The target is RNA polymerase sigma factor YlaC from Clostridium, possibly just one domain of it.

Target sequence: MKEFDELYKLYSEGIYKYLVYLTGNLSVAEELLQETFFQAFKNISKFKGESKISTWLYGIARNTYLKNYNREKKYNLCHIDELNNHISFEEPLDSNYEKKETLREIFCEINKLDFEYKQVVLLRISGDLSFKDIGEILGKSENWARVTFHRTKIKLRKEMEL

Starting minibinder sequence: PSSSLFRRFLDRPYPFPSNPPDISGREVIRRLFPLLTKARDGGFTDEDFEEFLALAAKVKSPKLAKKIFILFKEYYERRRR

Here is the predicted structure of the unmutated complex.
């Protein structure tokens, strides 16, 4: 078996970012990350290889979020500003300040999306998942994920005048 | 026979973390799973158990810490001496 430590090294950062974006809370995201990899450890022997291991891990992360965190705790714009400050603290600030402000604005608009559209975007940007992978995680087709991402991108550009 | 440390662990409730961890919770999880693998597959020493307890005490969620202890106990009890 590929060492579980390698899976953690390869995927924990992407999954952590995904969970941070979902919860808007660094502490909660860390708890969900720990739970995610514990569930992965328990169930890795049942992994059939019908999907990529990354797809399987993100599926566990999404399920862990849905079971353990009330997604109706949505952040409004004031709460999004607090979250962006926490995220900004973890990101380098020097040459990327303009990208940071744009990212904050994108995150605010993403947070306003219906959950299904939000999931497509967050999965796409967190771990470089293919649209096939995203479809598998969400119980949708590859084409659905591709079309949904494209439509959401257009909507975000309109809201941000990009 | 199991060591007195293992016996005391099995007979007591596992500790509830009262202090914040010195290391990140992400690093705690990375270090715990090799130890759980040894508990499952063999070669788990008293020194490994001390490290396991120290790391488990740093798990952010008390519910998760309990799940980890339960899994460890299950592996230990399933293995015969």
């Amino acid at each position: 078996m590929k060492e579980f430590d390698e899976l953690y090294k390869l995927y924990s950062e992407g999954i952590y970012k995904y969970l941070v974006y979902l919860t808007g809370n660094l502490s909660v995201a860390e708890e969900l990350l720990q739970e995610t990899f514990f569930q992965a450890f328990k169930n890795i022997s049942k992994f059939k290889g019908e999907s990529k291991i990354s797809t399987w891990l993100y599926g566990i992360a999404r399920n862990t979020y849905l079971k353990n965190y009330n997604r109706e705790k949505k952040y409004n714009l004031c709460h999004i500003d607090e979250l962006n400050n926490h995220i900004s603290f973890e990101e380098p600030l020097d040459s990327n300040y303009e990208k940071k402000e744009t990212l904050r604005e994108i995150f605010c608009e993403i947070n306003k999306l219906d959950f299904e559209y939000k999931q497509v975007v967050l999965l796409r940007i967190s771990g470089d998942l293919s649209f096939k992978d995203i479809g598998e995680i969400l119980g949708k087709s590859e084409n659905w994920a591709r079309v949904t991402f494209h439509r959401t991108k257009i909507k975000l550009r309109k809201e941000m005048e990009l | 026979p199991s060591s007195s440390l293992f016996r005391r662990f099995l007979d007591r409730p596992y500790p509830f973390p009262s202090n914040p961890p010195d290391i990140s919770g992400r690093e705690v999880i990375r270090r715990l799973f090799p130890l759980l693998t040894k508990a499952r597959d063999g070669g788990f020493t008293d020194e490994d158990f001390e490290e396991f307890l120290a790391l488990a005490a740093k798990v952010k969620s008390p519910k998760l810490a309990k799940k980890i202890f339960i899994l460890f106990k299950e592996y230990y009890e399933r293995r015969r001496r």

All structures and effects on binding described here are computed estimates, and none has been tested experimentally.

The first mutant combines S24->N, R26->K and F33->K, and the predicted verdict is a large loss. In the starting design, our template, binder F33 on helix 2 lies against target F4, F37, F38 and F41, while binder R26 touches target Y16 and L33. The mutant cannot be placed reliably. Putting a charged lysine among aromatic rings is the likeliest problem, though the edits are not separated.

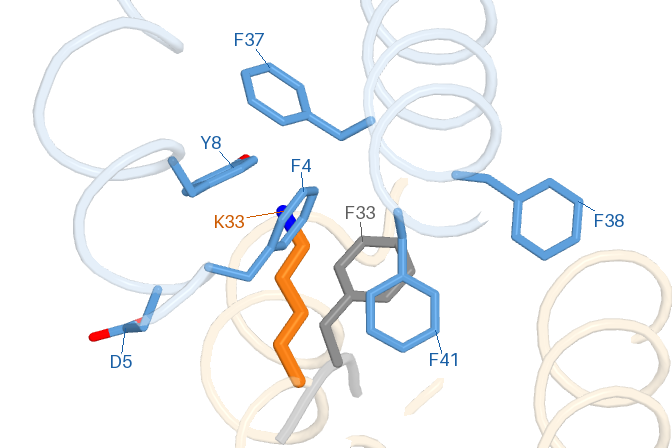
F33->K laid onto the earlier pose near target F4, F37, F38 and F41, with the old side chain gray, the new one orange and target residues blue. The close-ups each come from a single predicted structure, whose polar contacts are dashed; the text counts only contacts that most of the models share.

On the matter of R30->E with L71->M, predicted binding suffers. Binder R30 forms a salt bridge with target D5, and binder L71 on helix 4 rests on target F38, F41 and K42. The new pose is uncertain, but glutamate could plausibly turn attraction to D5 into repulsion. The template stays.

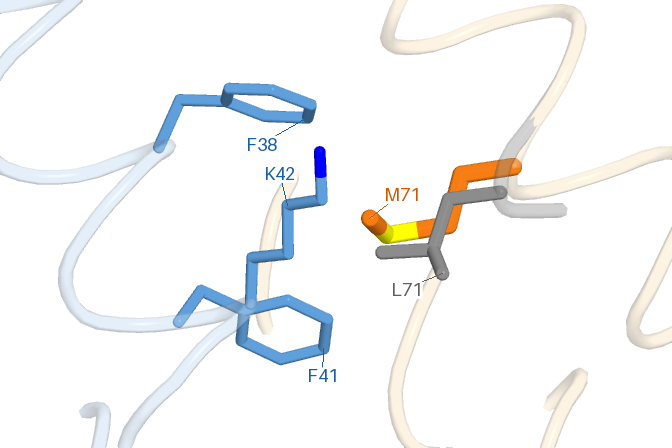
L71->M beside target F38, F41 and K42.

Against the target, the mutant with S24->T, I29->Y and F33->Y is predicted to perform far better than the template. The pose shifts. Binder Y29 adds target Y8 to the isoleucine's contact with target Q34. Binder Y33 keeps its aromatic neighbors, also reaches Y8, and hydrogen-bonds to the backbone of target F37 and F38. Tyrosine seems suited to a site offering both rings and polar backbone atoms. Binder T24 makes no lasting contact, and all three edits enter the template.

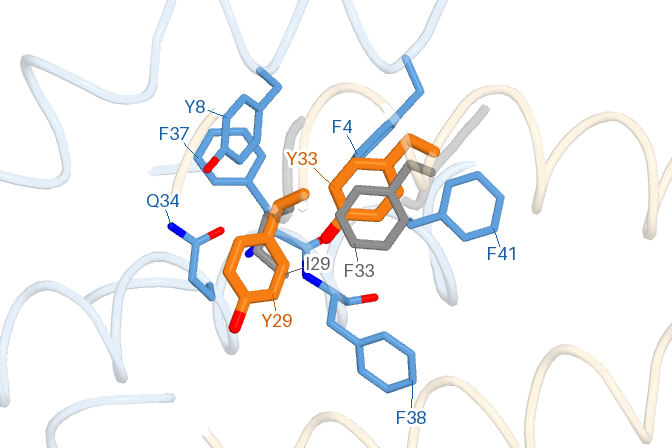
F33->Y and I29->Y among target F4, Y8, Q34, F37, F38 and F41.

In the presence of T37->S and L64->M, modeled binding appears enhanced. Binder residue 37 only grazes target F41 either way. On helix 4, binder M64 retains the leucine's contacts with target Q34 and F38 and also reaches E35, perhaps because methionine is longer and more flexible. Elsewhere, binder L10 meets target K153 and binder P20 meets target Y16. Both edits are carried forward.

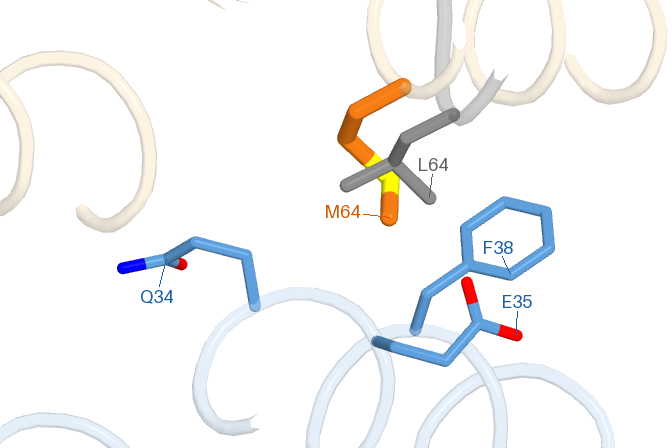
L64->M beside target Q34, E35 and F38.

Following S2->K and Y14->F, the complex shows essentially unchanged predicted binding. Near the binder's N-terminus, K2 settles against target T102 and L162 and pairs with target E105, where serine made little contact. Binder loop residue 14 stays peripheral with either ring. An exposed salt bridge may gain little over contact with water, and the template is retained.

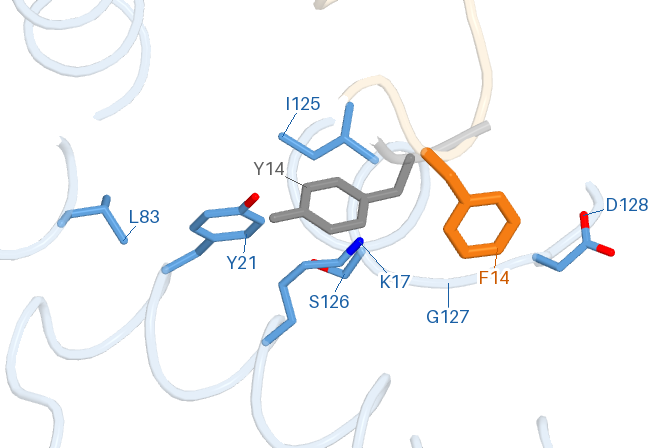
Y14->F near target K17, I125, S126, G127 and D128.

For R8->Y, Y29->H and Y75->R, the computed verdict is a large loss. Binder Y8 gains packing on target F89, H29 keeps target Y8 and Q34 while adding a hydrogen bond to Q34, and R75 still touches target F41. These contacts do not explain the drop. Smaller or charged replacements may cover the target's rings less well, and binder F6, L10 and F16 also lose contacts. The mutant is dropped.

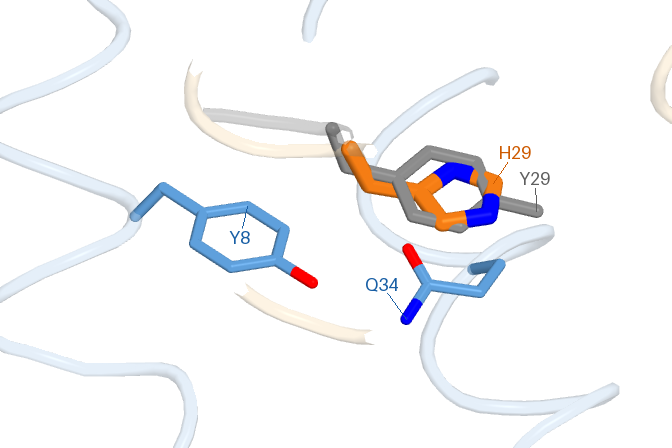
Y29->H beside target Y8 and Q34.

With S3->N, Y14->D and K67->L, predicted binding suffers badly. Binder residues 3 and 14 have little contact before or after. On helix 4, binder L67 keeps the lysine's packing on target F38 but cannot form its salt bridge with target E35. The pose shifts, and binder P21 leaves target Y16. The missing charge pair is a reasonable suspect, without being isolated. The template stands.

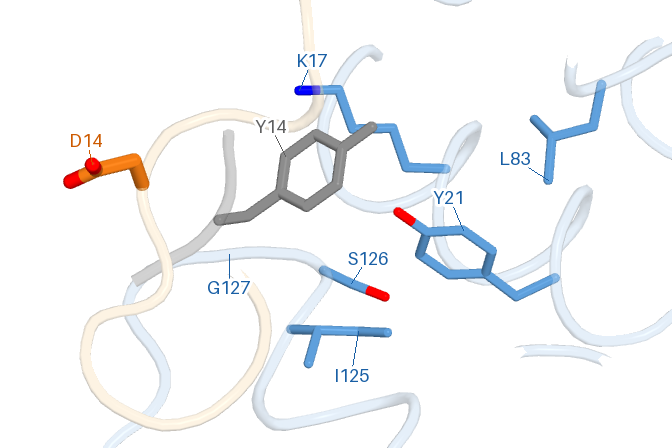
Y14->D near target K17, Y21, I125, S126 and G127.

The mutant carrying S2->T and F6->M is expected to perform on par with the template. Binder F6 on helix 1 touches target I106, L156, R157, M160 and L162, whereas methionine keeps only I106 and M160. Binder residue 2 remains marginal. The ring's broader reach seems dispensable here, though neither edit is adopted.

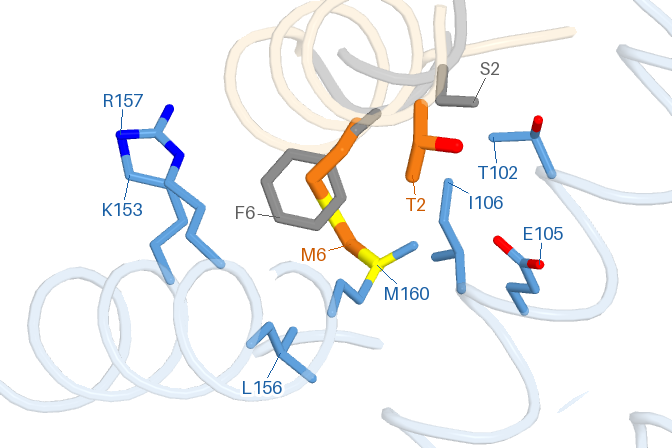
F6->M and S2->T near target T102, I106, L156, R157 and M160.

In the presence of P21->K and S37->N, modeled binding appears greatly diminished. Binder P21 rests on target Y16 and L26, but lysine touches H86 instead, and neighboring binder P20 also loses Y16. Binder N37 makes fuller contact with target F41. Proline restricts the backbone, so replacing it may loosen this loop as well as remove nonpolar packing. The edits are discarded.

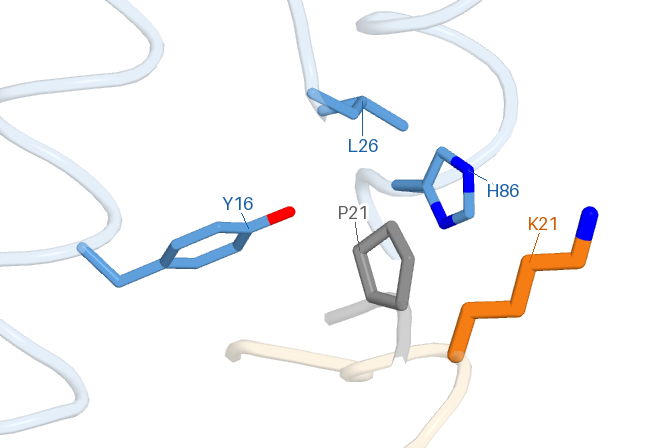
P21->K near target Y16, L26 and H86.

Following S3->F and R40->N, the complex shows severely impaired predicted binding. Binder F3 reaches target R157 and L162, where serine had no stable partner. On helix 2, however, binder N40 loses the arginine's contact with target F41. Arginine's long chain and flat end can lie against a ring, and asparagine may simply be too short. The template is unchanged.

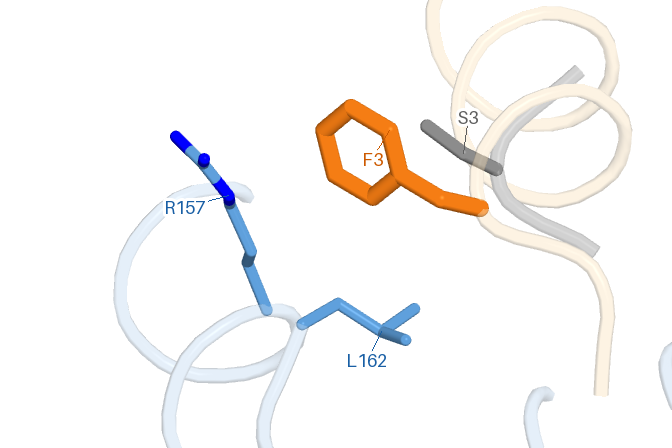
S3->F beside target R157 and L162.

For F16->E with P34->V, the predicted verdict is neutral. Binder loop residue F16 lies against target K17, Y21 and L83, while glutamate merely brushes E90 and D128. Binder residue 34 touches target D5 as either proline or valine. The loop's aromatic contacts appear replaceable in this combination, and we keep the template.

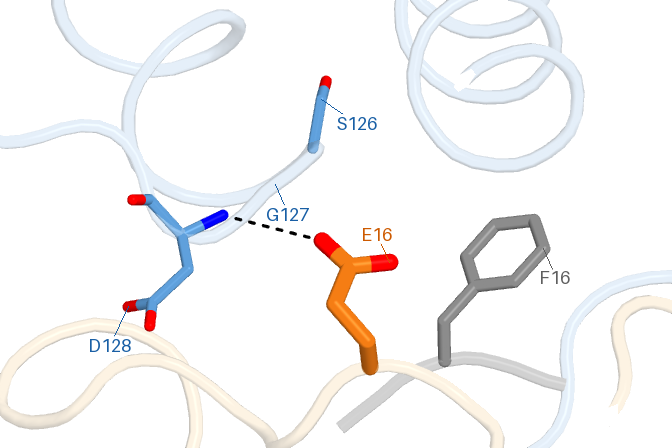
F16->E near target S126, G127 and D128, with the old binder laid onto the new pose.

As for L5->I, Y14->F and P17->A, predicted binding is about the same. On helix 1, binder I5 preserves contact with target F89, K99 and T102 and adds L103. Binder F14 now touches target F89. Binder A17 trades the proline's packing on target L83, H86 and I87 for a backbone hydrogen bond to S88, which proline, lacking an amide hydrogen, could not donate. These exchanges may balance out, and none is kept.

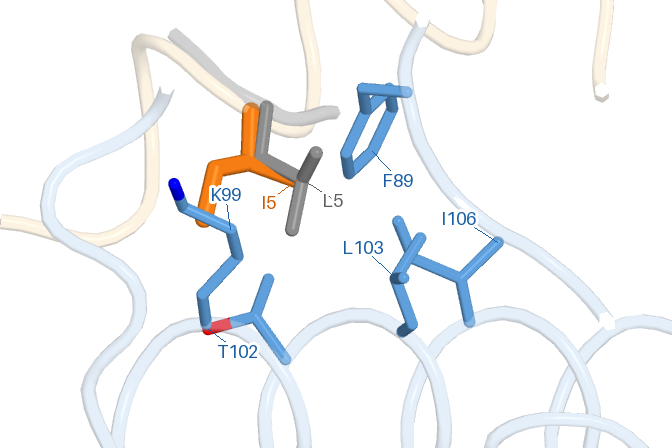
L5->I among target F89, K99, T102, L103 and I106.

Against the target, the F6->T, D22->A and P34->D mutant is predicted to match the template. Binder T6, like the earlier methionine, holds only target I106 and M160. Binder A22 removes a negative charge near target E30, while D34 introduces one beside target D5, so the effects may offset each other. Binder I23 gains packing as R26 loses its contacts with target Y16, E30 and L33. The template remains.

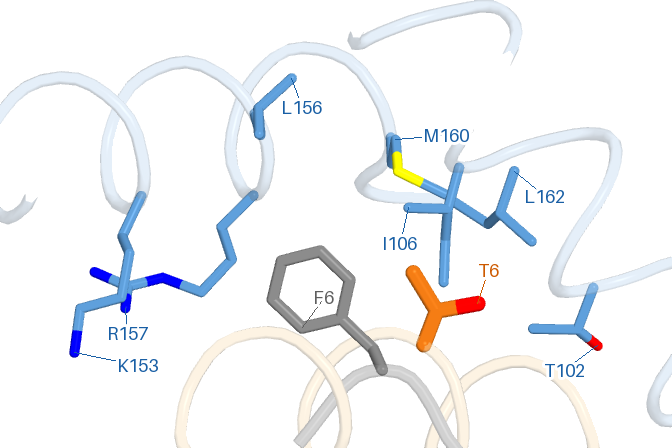
F6->T near target I106, L156, R157, M160 and L162.

With F6->I and L36->W present, computed binding appears sharply diminished. No dependable pose emerges to show the new contacts. Since binder position 6 has tolerated methionine and threonine, suspicion falls on position 36, where leucine sits against target F41 and a bulky tryptophan may not fit. Both edits are set aside.

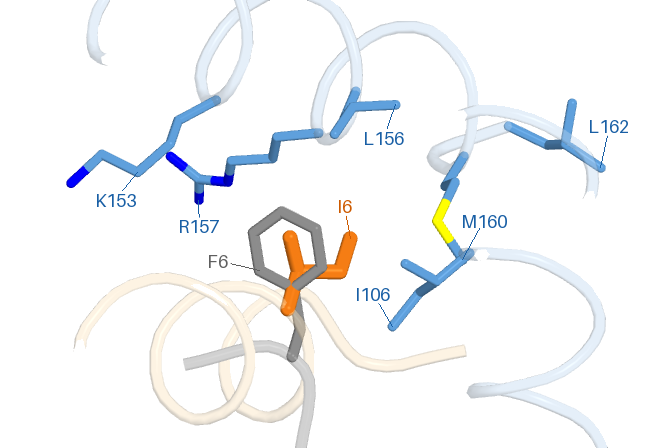
F6->I near target I106, L156, R157, M160 and L162.

Following R26->E and R30->F, the complex shows greatly impaired predicted binding. Binder R26 pairs with target E30 and lies along Y8, Y16 and L33, whereas glutamate only skims Y8 and Q34. Binder F30 touches target Y8 and K9 but forfeits the salt bridge with D5. Stripping positive charge from helix 2 probably suits these acidic neighbors poorly. The template holds.

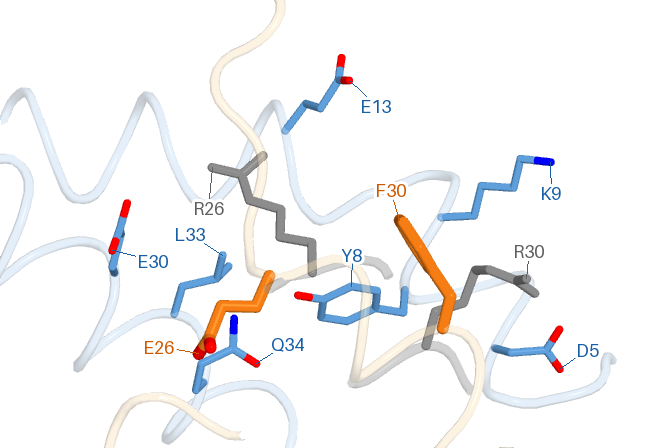
R26->E and R30->F near target D5, Y8, K9, E30, L33 and Q34.

For R26->K with P34->K, the predicted verdict is a gain. Binder K26 gives up the arginine's packing and switches its salt bridge from target E30 to E13. Binder K34 touches target D5, as proline did, and may complement its charge while fitting a helix more comfortably. The binder's loop also rearranges, with S18 meeting target I87 and I23 meeting target S12. Both edits are kept, and the acceptance of K26 strengthens the case against F33->K in the first mutant.

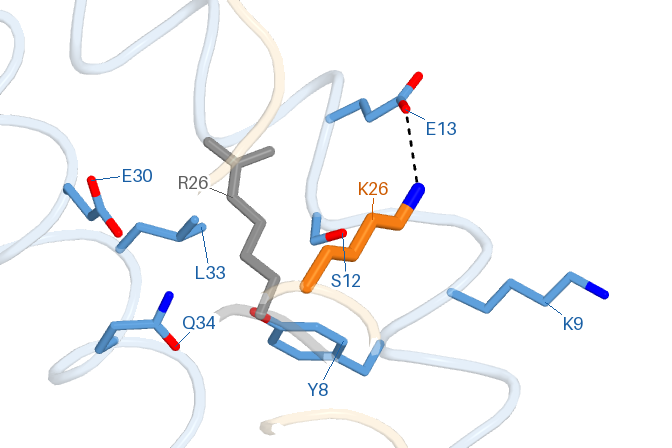
R26->K near target Y8, S12, E13, E30 and L33.

This last mutant is the best overall, carrying S24->T, R26->K, I29->Y, F33->Y, P34->K, T37->S and L64->M. It is predicted to bind far better than the starting design, with a confidently modeled interface.

Final sequence: PSSSLFRRFLDRPYPFPSNPPDITGKEVYRRLYKLLSKARDGGFTDEDFEEFLALAAKVKSPKMAKKIFILFKEYYERRRR

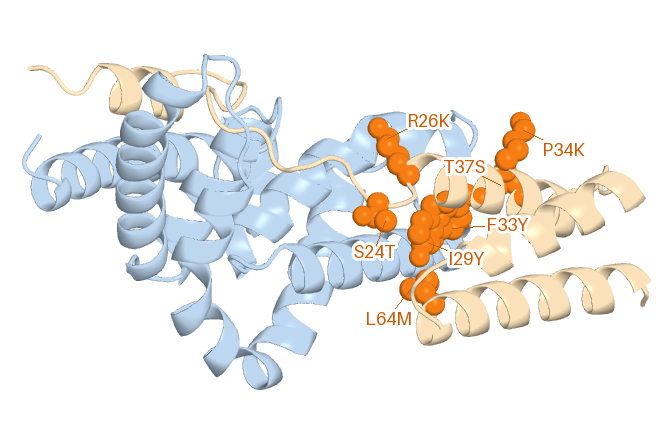
The whole final complex, with the target pale blue, the binder pale orange and side chains that differ from the start as orange spheres.

The predictions favor a binder that covers target F4, Y8, F37, F38 and F41 with rings and nonpolar chains. That means tyrosines at binder 29 and 33, supported by L36, R40, M64, I68, L71 and Y75. Around this core, they favor positive side chains at binder 26, 30 and 67, facing target E13 or E30, D5 and E35 respectively. Binder P21 seems worth preserving near target Y16 and L26. Helix 1 covers another patch around target I106 and M160, where binder 5 and 6 accept some variation.

The changes to avoid, inferred from combined edits, are charge at binder 33, loss of positive charge at 30 or 67, an acid at 26, great bulk at 36, a short side chain at 40 and lysine at 21. Extra contacts at the binder's N-terminal tip bring no evident predicted benefit.